# Nanobody replacements against the Pseudomonas protease inhibitor Inh

The target was the protease inhibitor Inh from Pseudomonas.

Target sequence: MKKIIAALALSSTAAMAAPAPDVITRNLQAWAPLEVTLTNGTLQIITDENRVTDQIYQAVLGTGVCGSLWMNKGSWSGVKEVKVLNRHGRQGYVFEGGEADCVELGQLKGDASSAFILERTRWN

Starting nanobody, numbered sequentially along the chain: QVQLVESGGGLVQPRGSLRLSCAASGFTLSDYVVSWYRQAPGKEREMVSTIVVDKDNTNYSDSVKGRFTISRDNAKNTVYLHMNSLKPEDTAVYYCNAFNGTKNPWGQGTQVTVSS

Modelled complex:
Amino acid sequence: MKKIIAALALSSTAAMAAPAPDVITRNLQAWAPLEVTLTNGTLQIITDENRVTDQIYQAVLGTGVCGSLWMNKGSWSGVKEVKVLNRHGRQGYVFEGGEADCVELGQLKGDASSAFILERTRWN
Amino acid sequence: QVQLVESGGGLVQPRGSLRLSCAASGFTLSDYVVSWYRQAPGKEREMVSTIVVDKDNTNYSDSVKGRFTISRDNAKNTVYLHMNSLKPEDTAVYYCNAFNGTKNPWGQGTQVTVSS
């Protein structure tokens, strides 16, 4: 009879996802992501893609996430890495960088932009 | 040969309007994210608008939202920036960029000057 209740409430309070920075979530609306959360320095983006391709990843990371910094000033505190994942939250890529890396990326042109991103990328 | 060419810049009075064009040749914009940037003298380059071309989804900086509209014409392989209610603060060189994760072409820029 007591199985009902307790398990539910406790699991949701342990490691709370913070709201992602507003400037990031507003800019990401152009990709219509299923979820955007910030947990322990990891910005996680769940896309509505069956598979996140290299092209999707770099566009979302570069123009979506970093682009929010290039568009508007705002608080980016707490973002240390960015995960761009498929609709199931399993397959995708991780950018091992935050605000300072996005500032540097914004000064690059041509193929240097892709090289910069990929040098800081791991598979999920 | 992959190129982006901006056009439509010029001198305009405050509260005036301009339409910038970003025409692509040598590739098709539909697989790209196209962005308009601007840079005024002595300032950092800033992104003012973006369009995810195949989804027709757009975003704008707070400084231009409500005044600028980005749009596409896939038949002409062109993205536009419609600029209304122009202010002296909008004076800058405007650049378009297309990005698809492997290619990152930039235009040469078009000057927009809003007289005070």
């Amino acid at each position: 009879m007591k199985k009902i209740i307790a398990a539910l409430a406790l699991s949701s309070t342990a490691a709370m996802a913070a709201p992602a920075p507003d400037v990031i979530t507003r800019n990401l609306q152009a990709w219509a992501p299923l979820e955007v959360t910030l947990t322990n320095g990891t910005l996680q983006i769940i896309t509505d893609e069956n598979r996140v391709t290299d092209q999707i990843y770099q566009a979302v990371l570069g123009t979506g996430v970093c682009g929010s910094l290039w568009m508007n000033k705002g608080s980016w505190s707490g973002v240390k890495e960015v995960k761009v994942l498929n609709r199931h939250g399993r397959q995708g890529y991780v950018f091992e960088g935050g605000e300072a890396d996005c500032v540097e990326l914004g000064q690059l042109k041509g193929d240097a932009s892709s090289a910069f991103i990929l040098e800081r990328t791991r598979w999920n | 040969q992959v190129q982006l060419v901006e056009s439509g810049g010029g001198l305009v009075q405050p509260r005036g309007s301009l339409r910038l064009s970003c025409a692509a040749s040598g590739f098709t914009l539909s697989d790209y994210v196209v962005s308009w940037y601007r840079q005024a003298p002595g300032k950092e380059r800033e992104m003012v608008s973006t369009i995810v071309v195949d989804k027709d989804n757009t975003n704008y900086s707070d400084s231009v939202k409500g005044r600028f509209t980005i749009s596409r014409d896939n038949a002409k392989n062109t993205v536009y920036l419609h600029m209304n209610s122009l202010k002296p603060e909008d004076t800058a060189v405007y650049y378009c960029n297309a990005f698809n994760g492997t290619k990152n072409p930039w235009g040469q820029g078009t000057q927009v000057t809003v007289s005070s």

All structures and binding changes here were computational predictions, and none was measured.

## Alanine in place of Val52

The binder's Val52, in CDR2, rested against target Ala30 and Trp31. Alanine there was predicted to be strongly affinity-reducing relative to the starting design. The variant could not be placed reliably on the target, perhaps because a lone methyl group left this hydrophobic patch poorly covered.

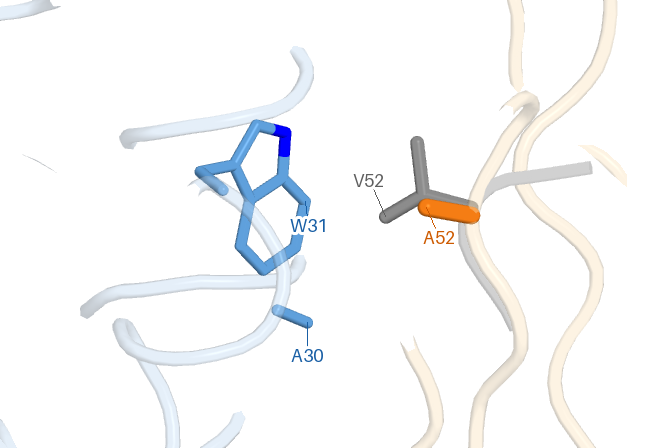
Alanine in place of Val52, overlaid on the earlier pose by target Ala30 and Trp31, with the old side chain gray, the new orange and target residues blue. Dashes in these pictures mark polar contacts in a single prediction; a bond that most other predictions lack is treated as absent in the text.

## Isoleucine in place of Val52

The same valine, beside target Ala30 and Trp31, became isoleucine. I'd call this a predicted winner for binding, and it became the current lead. Ile52 kept both partners, and its extra carbon probably filled the space better. Hydrogen bonds from binder Gly101 to target Ser114 and from binder Asn104 to target Gly110 were lost.

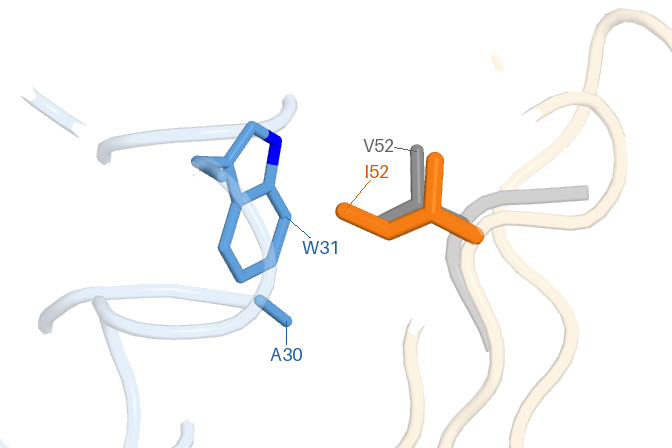
Isoleucine in place of Val52, with target Ala30 and Trp31.

## Leucine in place of Asn59, lysine in place of Gly101

Binder Asn59, in CDR2, hydrogen-bonded to target Asn27 and touched target Met71, while the backbone of Gly101, in CDR3, bonded to target Gln58. Bearing both replacements, the binder was predicted to bind far less strongly than the current lead. No dependable complex emerged. Lost hydrogen bonds or crowding by lysine could each have contributed.

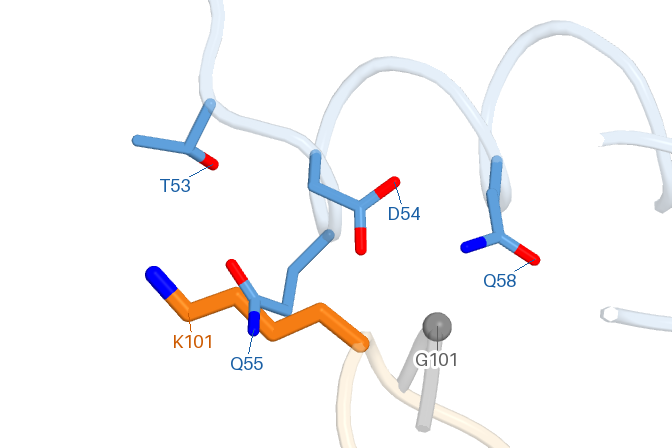
Lysine in place of Gly101, overlaid on the earlier pose near target Asp54, Gln55 and Gln58.

## Serine in place of Gly101

Binder Gly101, with its backbone bond to target Gln58, was next replaced alone. Predicted binding with serine was far worse than that of the current lead, and the pose was uncertain. Since even a small side chain was costly, the loop may have needed glycine's compactness or backbone freedom.

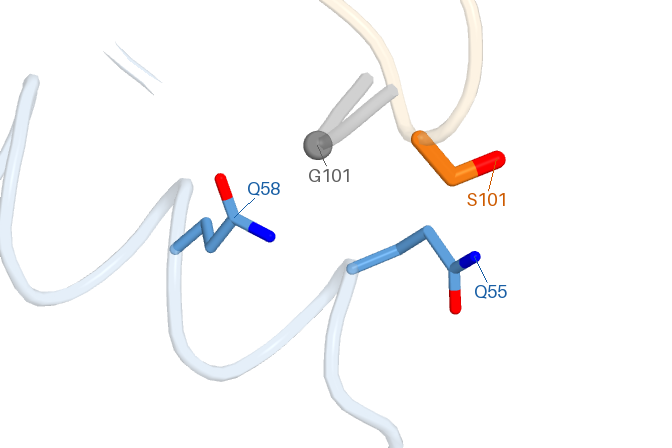
Serine in place of Gly101, with target Gln55 and Gln58.

## Leucine in place of Ile52, alanine in place of Asn100

Binder Ile52 lay against target Ala30 and Trp31, while Asn100, in CDR3, only grazed target Gln55. The pair was predicted to disfavor complex formation heavily and gave no trustworthy structure. Leucine lacks the beta branch of valine and isoleucine and may have fitted poorly, but the alanine could also have been responsible.

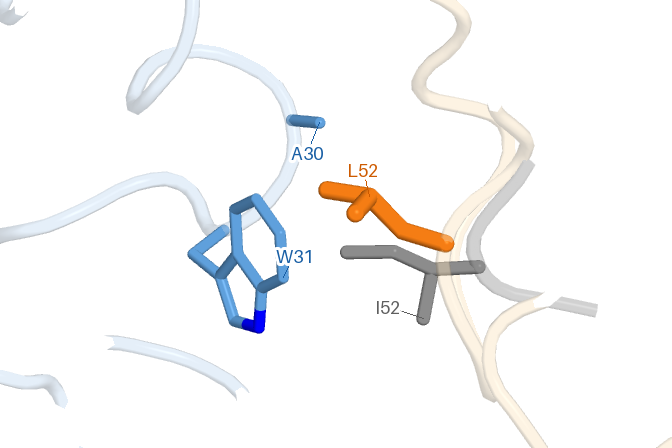
Leucine in place of Ile52, overlaid on the earlier pose by target Ala30 and Trp31.

## Phenylalanine in place of Asn104

Binder Asn104, in CDR3, sat against Gly110 in a target loop. Phenylalanine was computed to be strongly affinity-reducing. Its contacts could not be established, but a large nonpolar ring plausibly suited neither the space nor the polar groups along that loop.

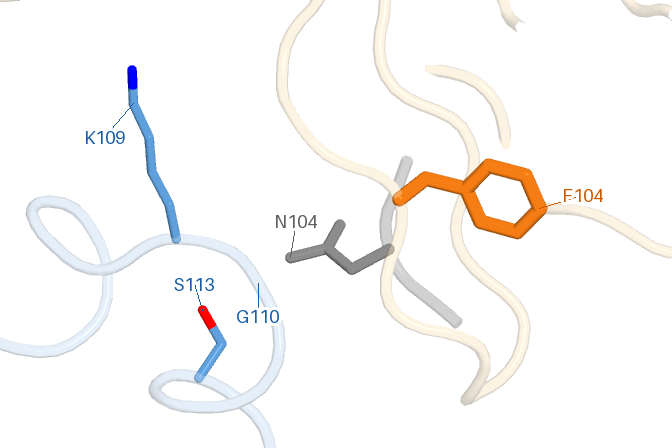
Phenylalanine in place of Asn104, overlaid on the earlier pose by target Lys109, Gly110 and Ser113.

## Leucine in place of Asn100, proline in place of Thr102

In CDR3, Asn100 brushed target Gln55 and Thr102 leaned on it. I'd call the pair a predicted winner, and it became the current lead.

Binder Leu100 reached target Gln58, Ser113 and Ser114, while Pro102 had no consistent partner. Binder Phe99 shifted from target Gln58 toward Gly62 and Thr63, and binder Gly101 lost its backbone bond. Either added packing or a loop stiffened by proline could have explained the gain.

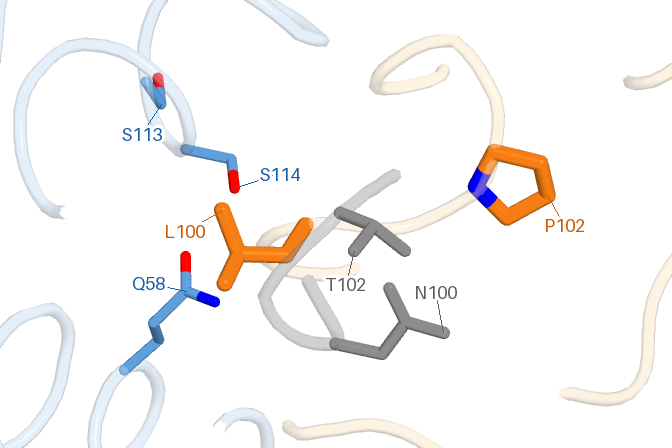
Leucine in place of Asn100 and proline in place of Thr102, with the old binder overlaid on the new pose by target Gln58, Ser113 and Ser114.

## Glycine in place of Asp56, asparagine in place of Leu100

Binder Asp56, in CDR2, had no lasting contact, whereas Leu100 met target Gln58, Ser113 and Ser114. Modelled binding after both replacements was better than that of the current lead, so this variant took over, carrying Ile52 and Pro102 with it.

Binder Gly56 found no regular partner, and the restored Asn100 only skimmed target Gln55. Framework Tyr37 and Met47 regained contact with target Trp70 and Gly67, respectively. Leu100 was evidently dispensable, and glycine may have helped indirectly by easing the CDR2 turn, though it was never tested alone.

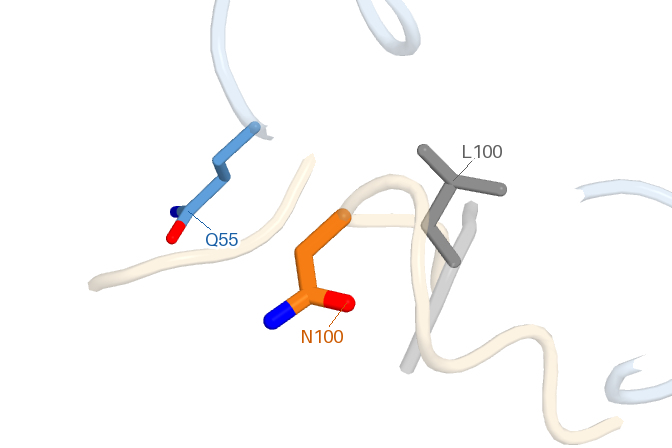
Asparagine in place of Leu100, with the old binder overlaid on the new pose by target Gln55.

## Tyrosine in place of Thr58

Binder Thr58, in CDR2, made only glancing contact with target Ala30. Tyrosine was predicted to leave complex formation essentially unaffected and was not kept. The ring engaged that alanine no more closely, suggesting a position at the interface's margin.

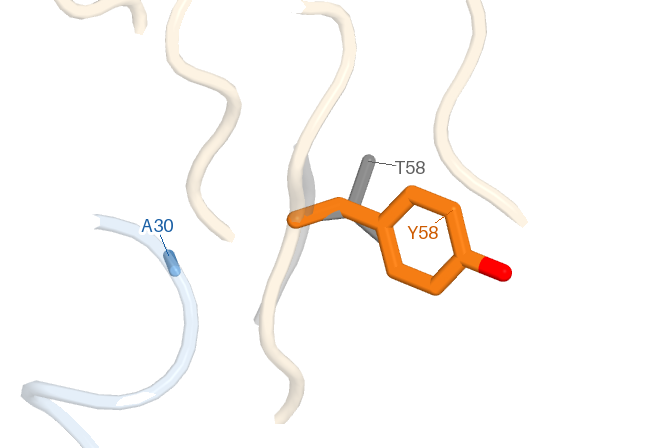
Tyrosine in place of Thr58, with target Ala30.

## Tyrosine in place of Asn59

Binder Asn59 hydrogen-bonded to the backbone and side chain of target Asn27 and lay against target Met71. The prediction for tyrosine was strongly affinity-reducing. No reliable pose was found, possibly because the ring was too large for the space between those residues.

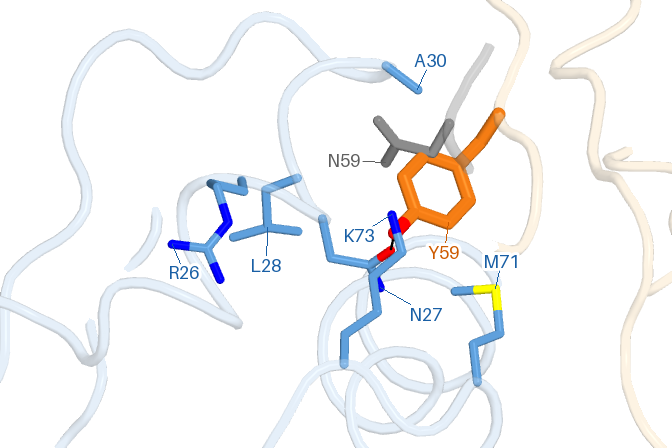
Tyrosine in place of Asn59, with target Arg26, Asn27, Ala30 and Met71.

## Threonine in place of Lys55, leucine in place of Phe99

Lys55, in CDR2, formed a salt bridge with target Glu49, and Phe99, in CDR3, covered target Gln58, Ala59 and Thr63. I'd call this pair a predicted loser by a wide margin. The complex was too uncertain to interpret. Removing the positive charge was a plausible cause, although leucine's share could not be separated.

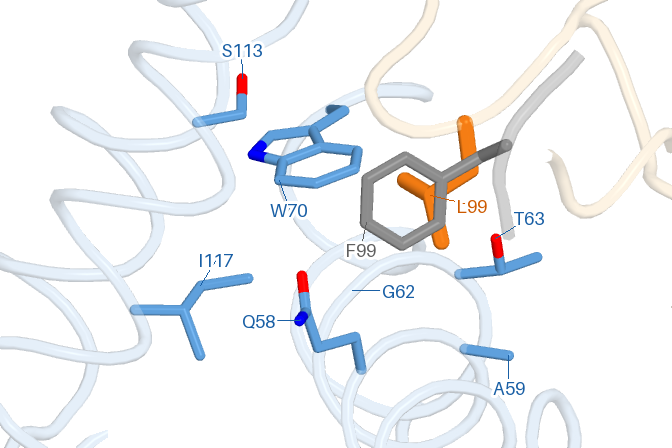
Leucine in place of Phe99, with target Gln58, Ala59 and Thr63.

## Isoleucine in place of Pro102, aspartate in place of Asn104

Binder Pro102 lightly touched target Asp54, Gln58, Asp111 and Ser114, while binder Asn104 hydrogen-bonded to target Gly110 and Ser113. Bearing both replacements, the binder was expected to bind with about unchanged strength, and the current lead stayed.

Binder Ile102 met target Gln55, and Asp104 bonded to the same partners as asparagine, probably because of their similar shape. Binder Gly101 regained backbone bonds to target Gln58 and Ser114, while binder Phe99 lost target Thr63.

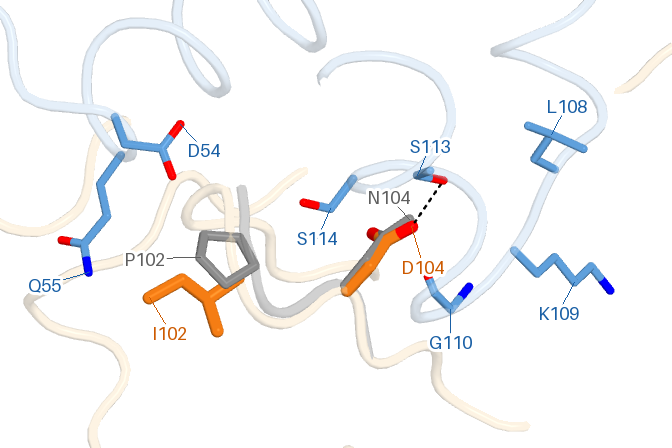
Isoleucine in place of Pro102 and aspartate in place of Asn104, with target Gln55, Gly110 and Ser113.

## Glutamine in place of Asn57

Binder Asn57, in CDR2, rested on target Ala30 and hydrogen-bonded to its backbone. In the model, glutamine disfavored complex formation. It retained the packing but lost the bond, probably because its extra methylene carried the amide out of position.

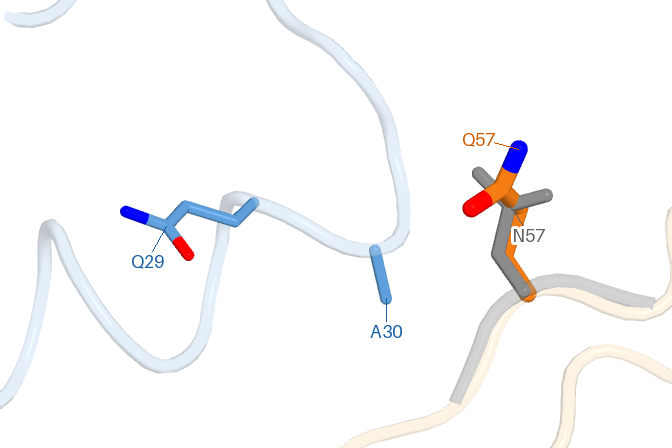
Glutamine in place of Asn57, with target Gln29 and Ala30.

## Serine in place of Thr58, isoleucine in place of Asn59

Binder Thr58 grazed target Ala30, while binder Asn59 bonded to target Asn27 and touched target Met71. The pair was computed to be roughly affinity-neutral and was not adopted.

Binder Ser58 remained peripheral, and Ile59 nestled against target Asn27, Ala30 and Met71. Nonpolar packing may have compensated for the lost hydrogen bonds. Framework Arg45 and Trp106 also lost their proximity to target Lys109.

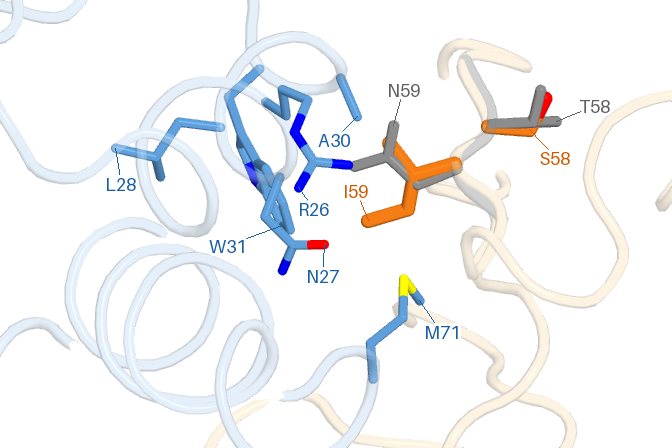
Serine in place of Thr58 and isoleucine in place of Asn59, with target Asn27, Ala30 and Met71.

## Tyrosine in place of both Asn59 and Phe99

Binder Asn59 engaged target Asn27 and Met71, and binder Phe99 lay over target Gln58, Ala59 and Thr63. Predicted binding with the two tyrosines was far worse than that of the current lead, with no credible pose. Tyr59 alone had already caused a large loss, so this revealed little about Tyr99.

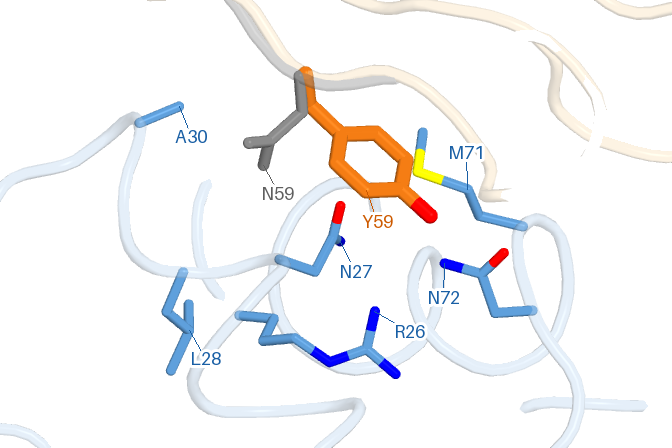
Tyrosine in place of Asn59, overlaid on the earlier pose by target Asn27, Ala30 and Met71.

## Tyrosine in place of Asn57

This variant again replaced the binder asparagine that bonded to the backbone of target Ala30. Tyrosine was predicted to disfavor complex formation greatly.

The ring spread across target Ala30, Trp31 and Ala32 without that bond, and binder Tyr37, Asn59 and Phe99 each lost packing. Its bulk may have shifted the binder enough to outweigh the broader local contact.

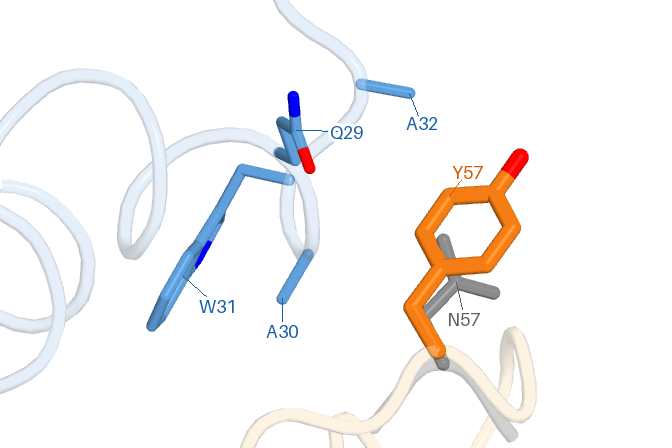
Tyrosine in place of Asn57, with target Ala30, Trp31 and Ala32.

## Isoleucine in place of Lys55, serine in place of Thr58

Binder Lys55 paired with target Glu49, while binder Thr58 scarcely reached target Ala30. I'd call the combination a heavy loser for predicted binding.

Both new residues merely brushed target Ala30, the salt bridge vanished, and binder Val33, Tyr37 and Met47 lost contacts. Ser58 had been tolerated in another pairing, which made losing lysine the likelier cause.

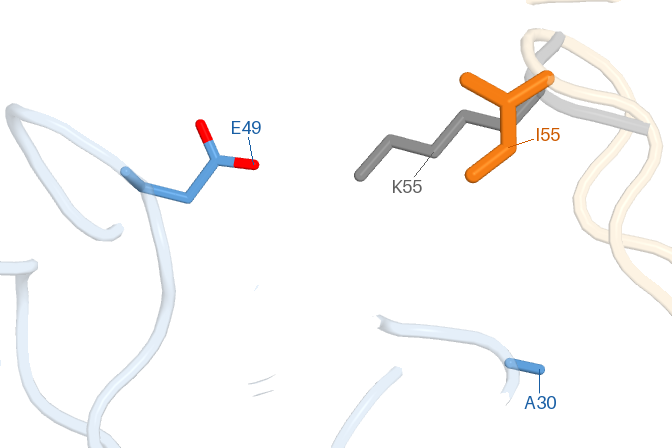
Isoleucine in place of Lys55, with target Ala30 and Glu49.

## Arginine in place of Asn57, histidine in place of Pro102

Binder Asn57 bonded to target Ala30, and binder Pro102 sat loosely near target Asp54, Gln58, Asp111 and Ser114. Bearing these replacements, the binder was modelled to bind about as strongly as the current lead, which was retained.

Binder Arg57 lay along target Ala30 and Ala32 without the backbone bond. Binder His102 hydrogen-bonded to target Gln55, and binder Gly101 to target Gln58 and Ser114. Gains in CDR3 may have offset a loss in CDR2, but neither replacement was isolated.

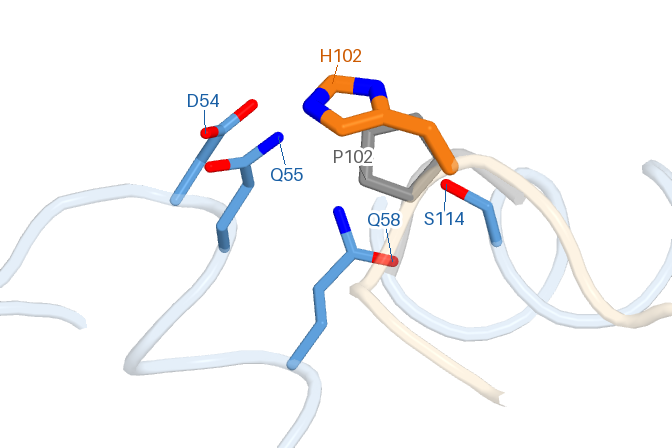
Histidine in place of Pro102, with target Asp54, Gln55, Gln58 and Ser114.

## Asparagine in place of Phe99

The ring of binder Phe99 lay on the target's helical Gln58, Ala59 and Thr63. Asparagine was predicted to leave complex formation about unchanged and was not carried forward. It exchanged that packing for a hydrogen bond to target Thr63, which apparently served about as well.

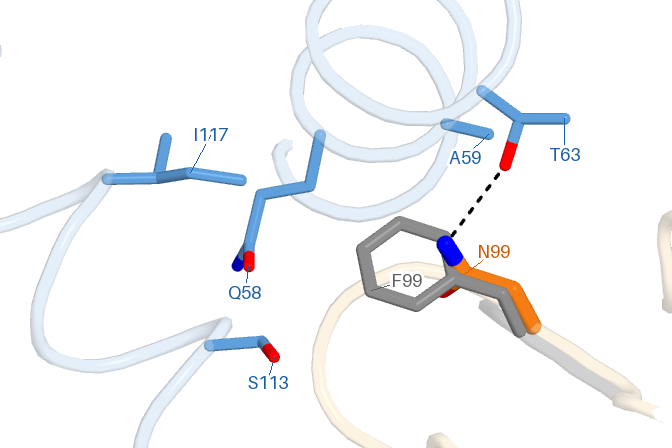
Asparagine in place of Phe99, with target Gln58, Ala59 and Thr63.

## Isoleucine, glycine and proline in place of Val52, Asp56 and Thr102

The best design carried these three replacements. It had a confidently modelled interface and was predicted to bind far better than the starting nanobody.

Final sequence: QVQLVESGGGLVQPRGSLRLSCAASGFTLSDYVVSWYRQAPGKEREMVSTIIVDKGNTNYSDSVKGRFTISRDNAKNTVYLHMNSLKPEDTAVYYCNAFNGPKNPWGQGTQVTVSS

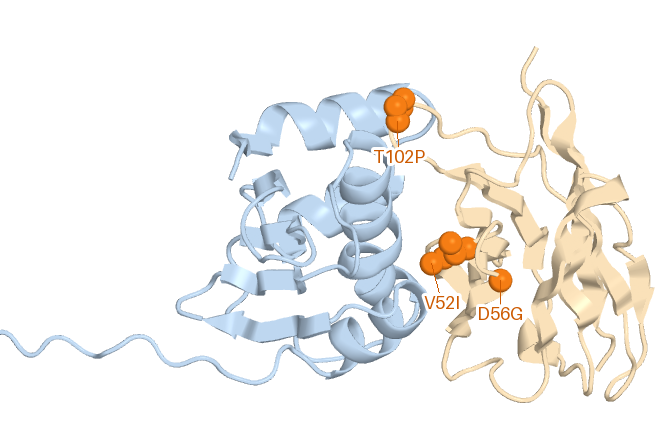
The final complex, with the target pale blue, the binder pale orange and side chains differing from the start as orange spheres.

## What the predictions favored

In the binder's CDR2, the predictions favored a beta-branched hydrophobic residue at 52, preferably isoleucine, against target Ala30 and Trp31. They also favored Asn57 for its bond to the target backbone and, on evidence from paired replacements only, a positive Lys55 opposite target Glu49. Position 59 suited asparagine and accepted isoleucine alongside Ser58, while position 58 was permissive.

In CDR3, they favored glycine at 101 and a small polar residue at 104 beside target Gly110 and Ser113. Position 99 accepted either phenylalanine's packing or asparagine's hydrogen bond. Binder Gly56 and Pro102 each arrived in an improved pair and may have acted through loop shape.

Binder Val33 covered target Trp31 and Thr63, framework Tyr37, Met47 and Ser61 met the target's Trp70 and Met71 patch, and framework Asp62 paired with target Arg26. None was varied, so their importance remained untested.

The predictions argued against alanine at binder position 52, side chains at 101, aromatic rings at 57, 59 or 104, glutamine at 57, and probably loss of the charge at 55.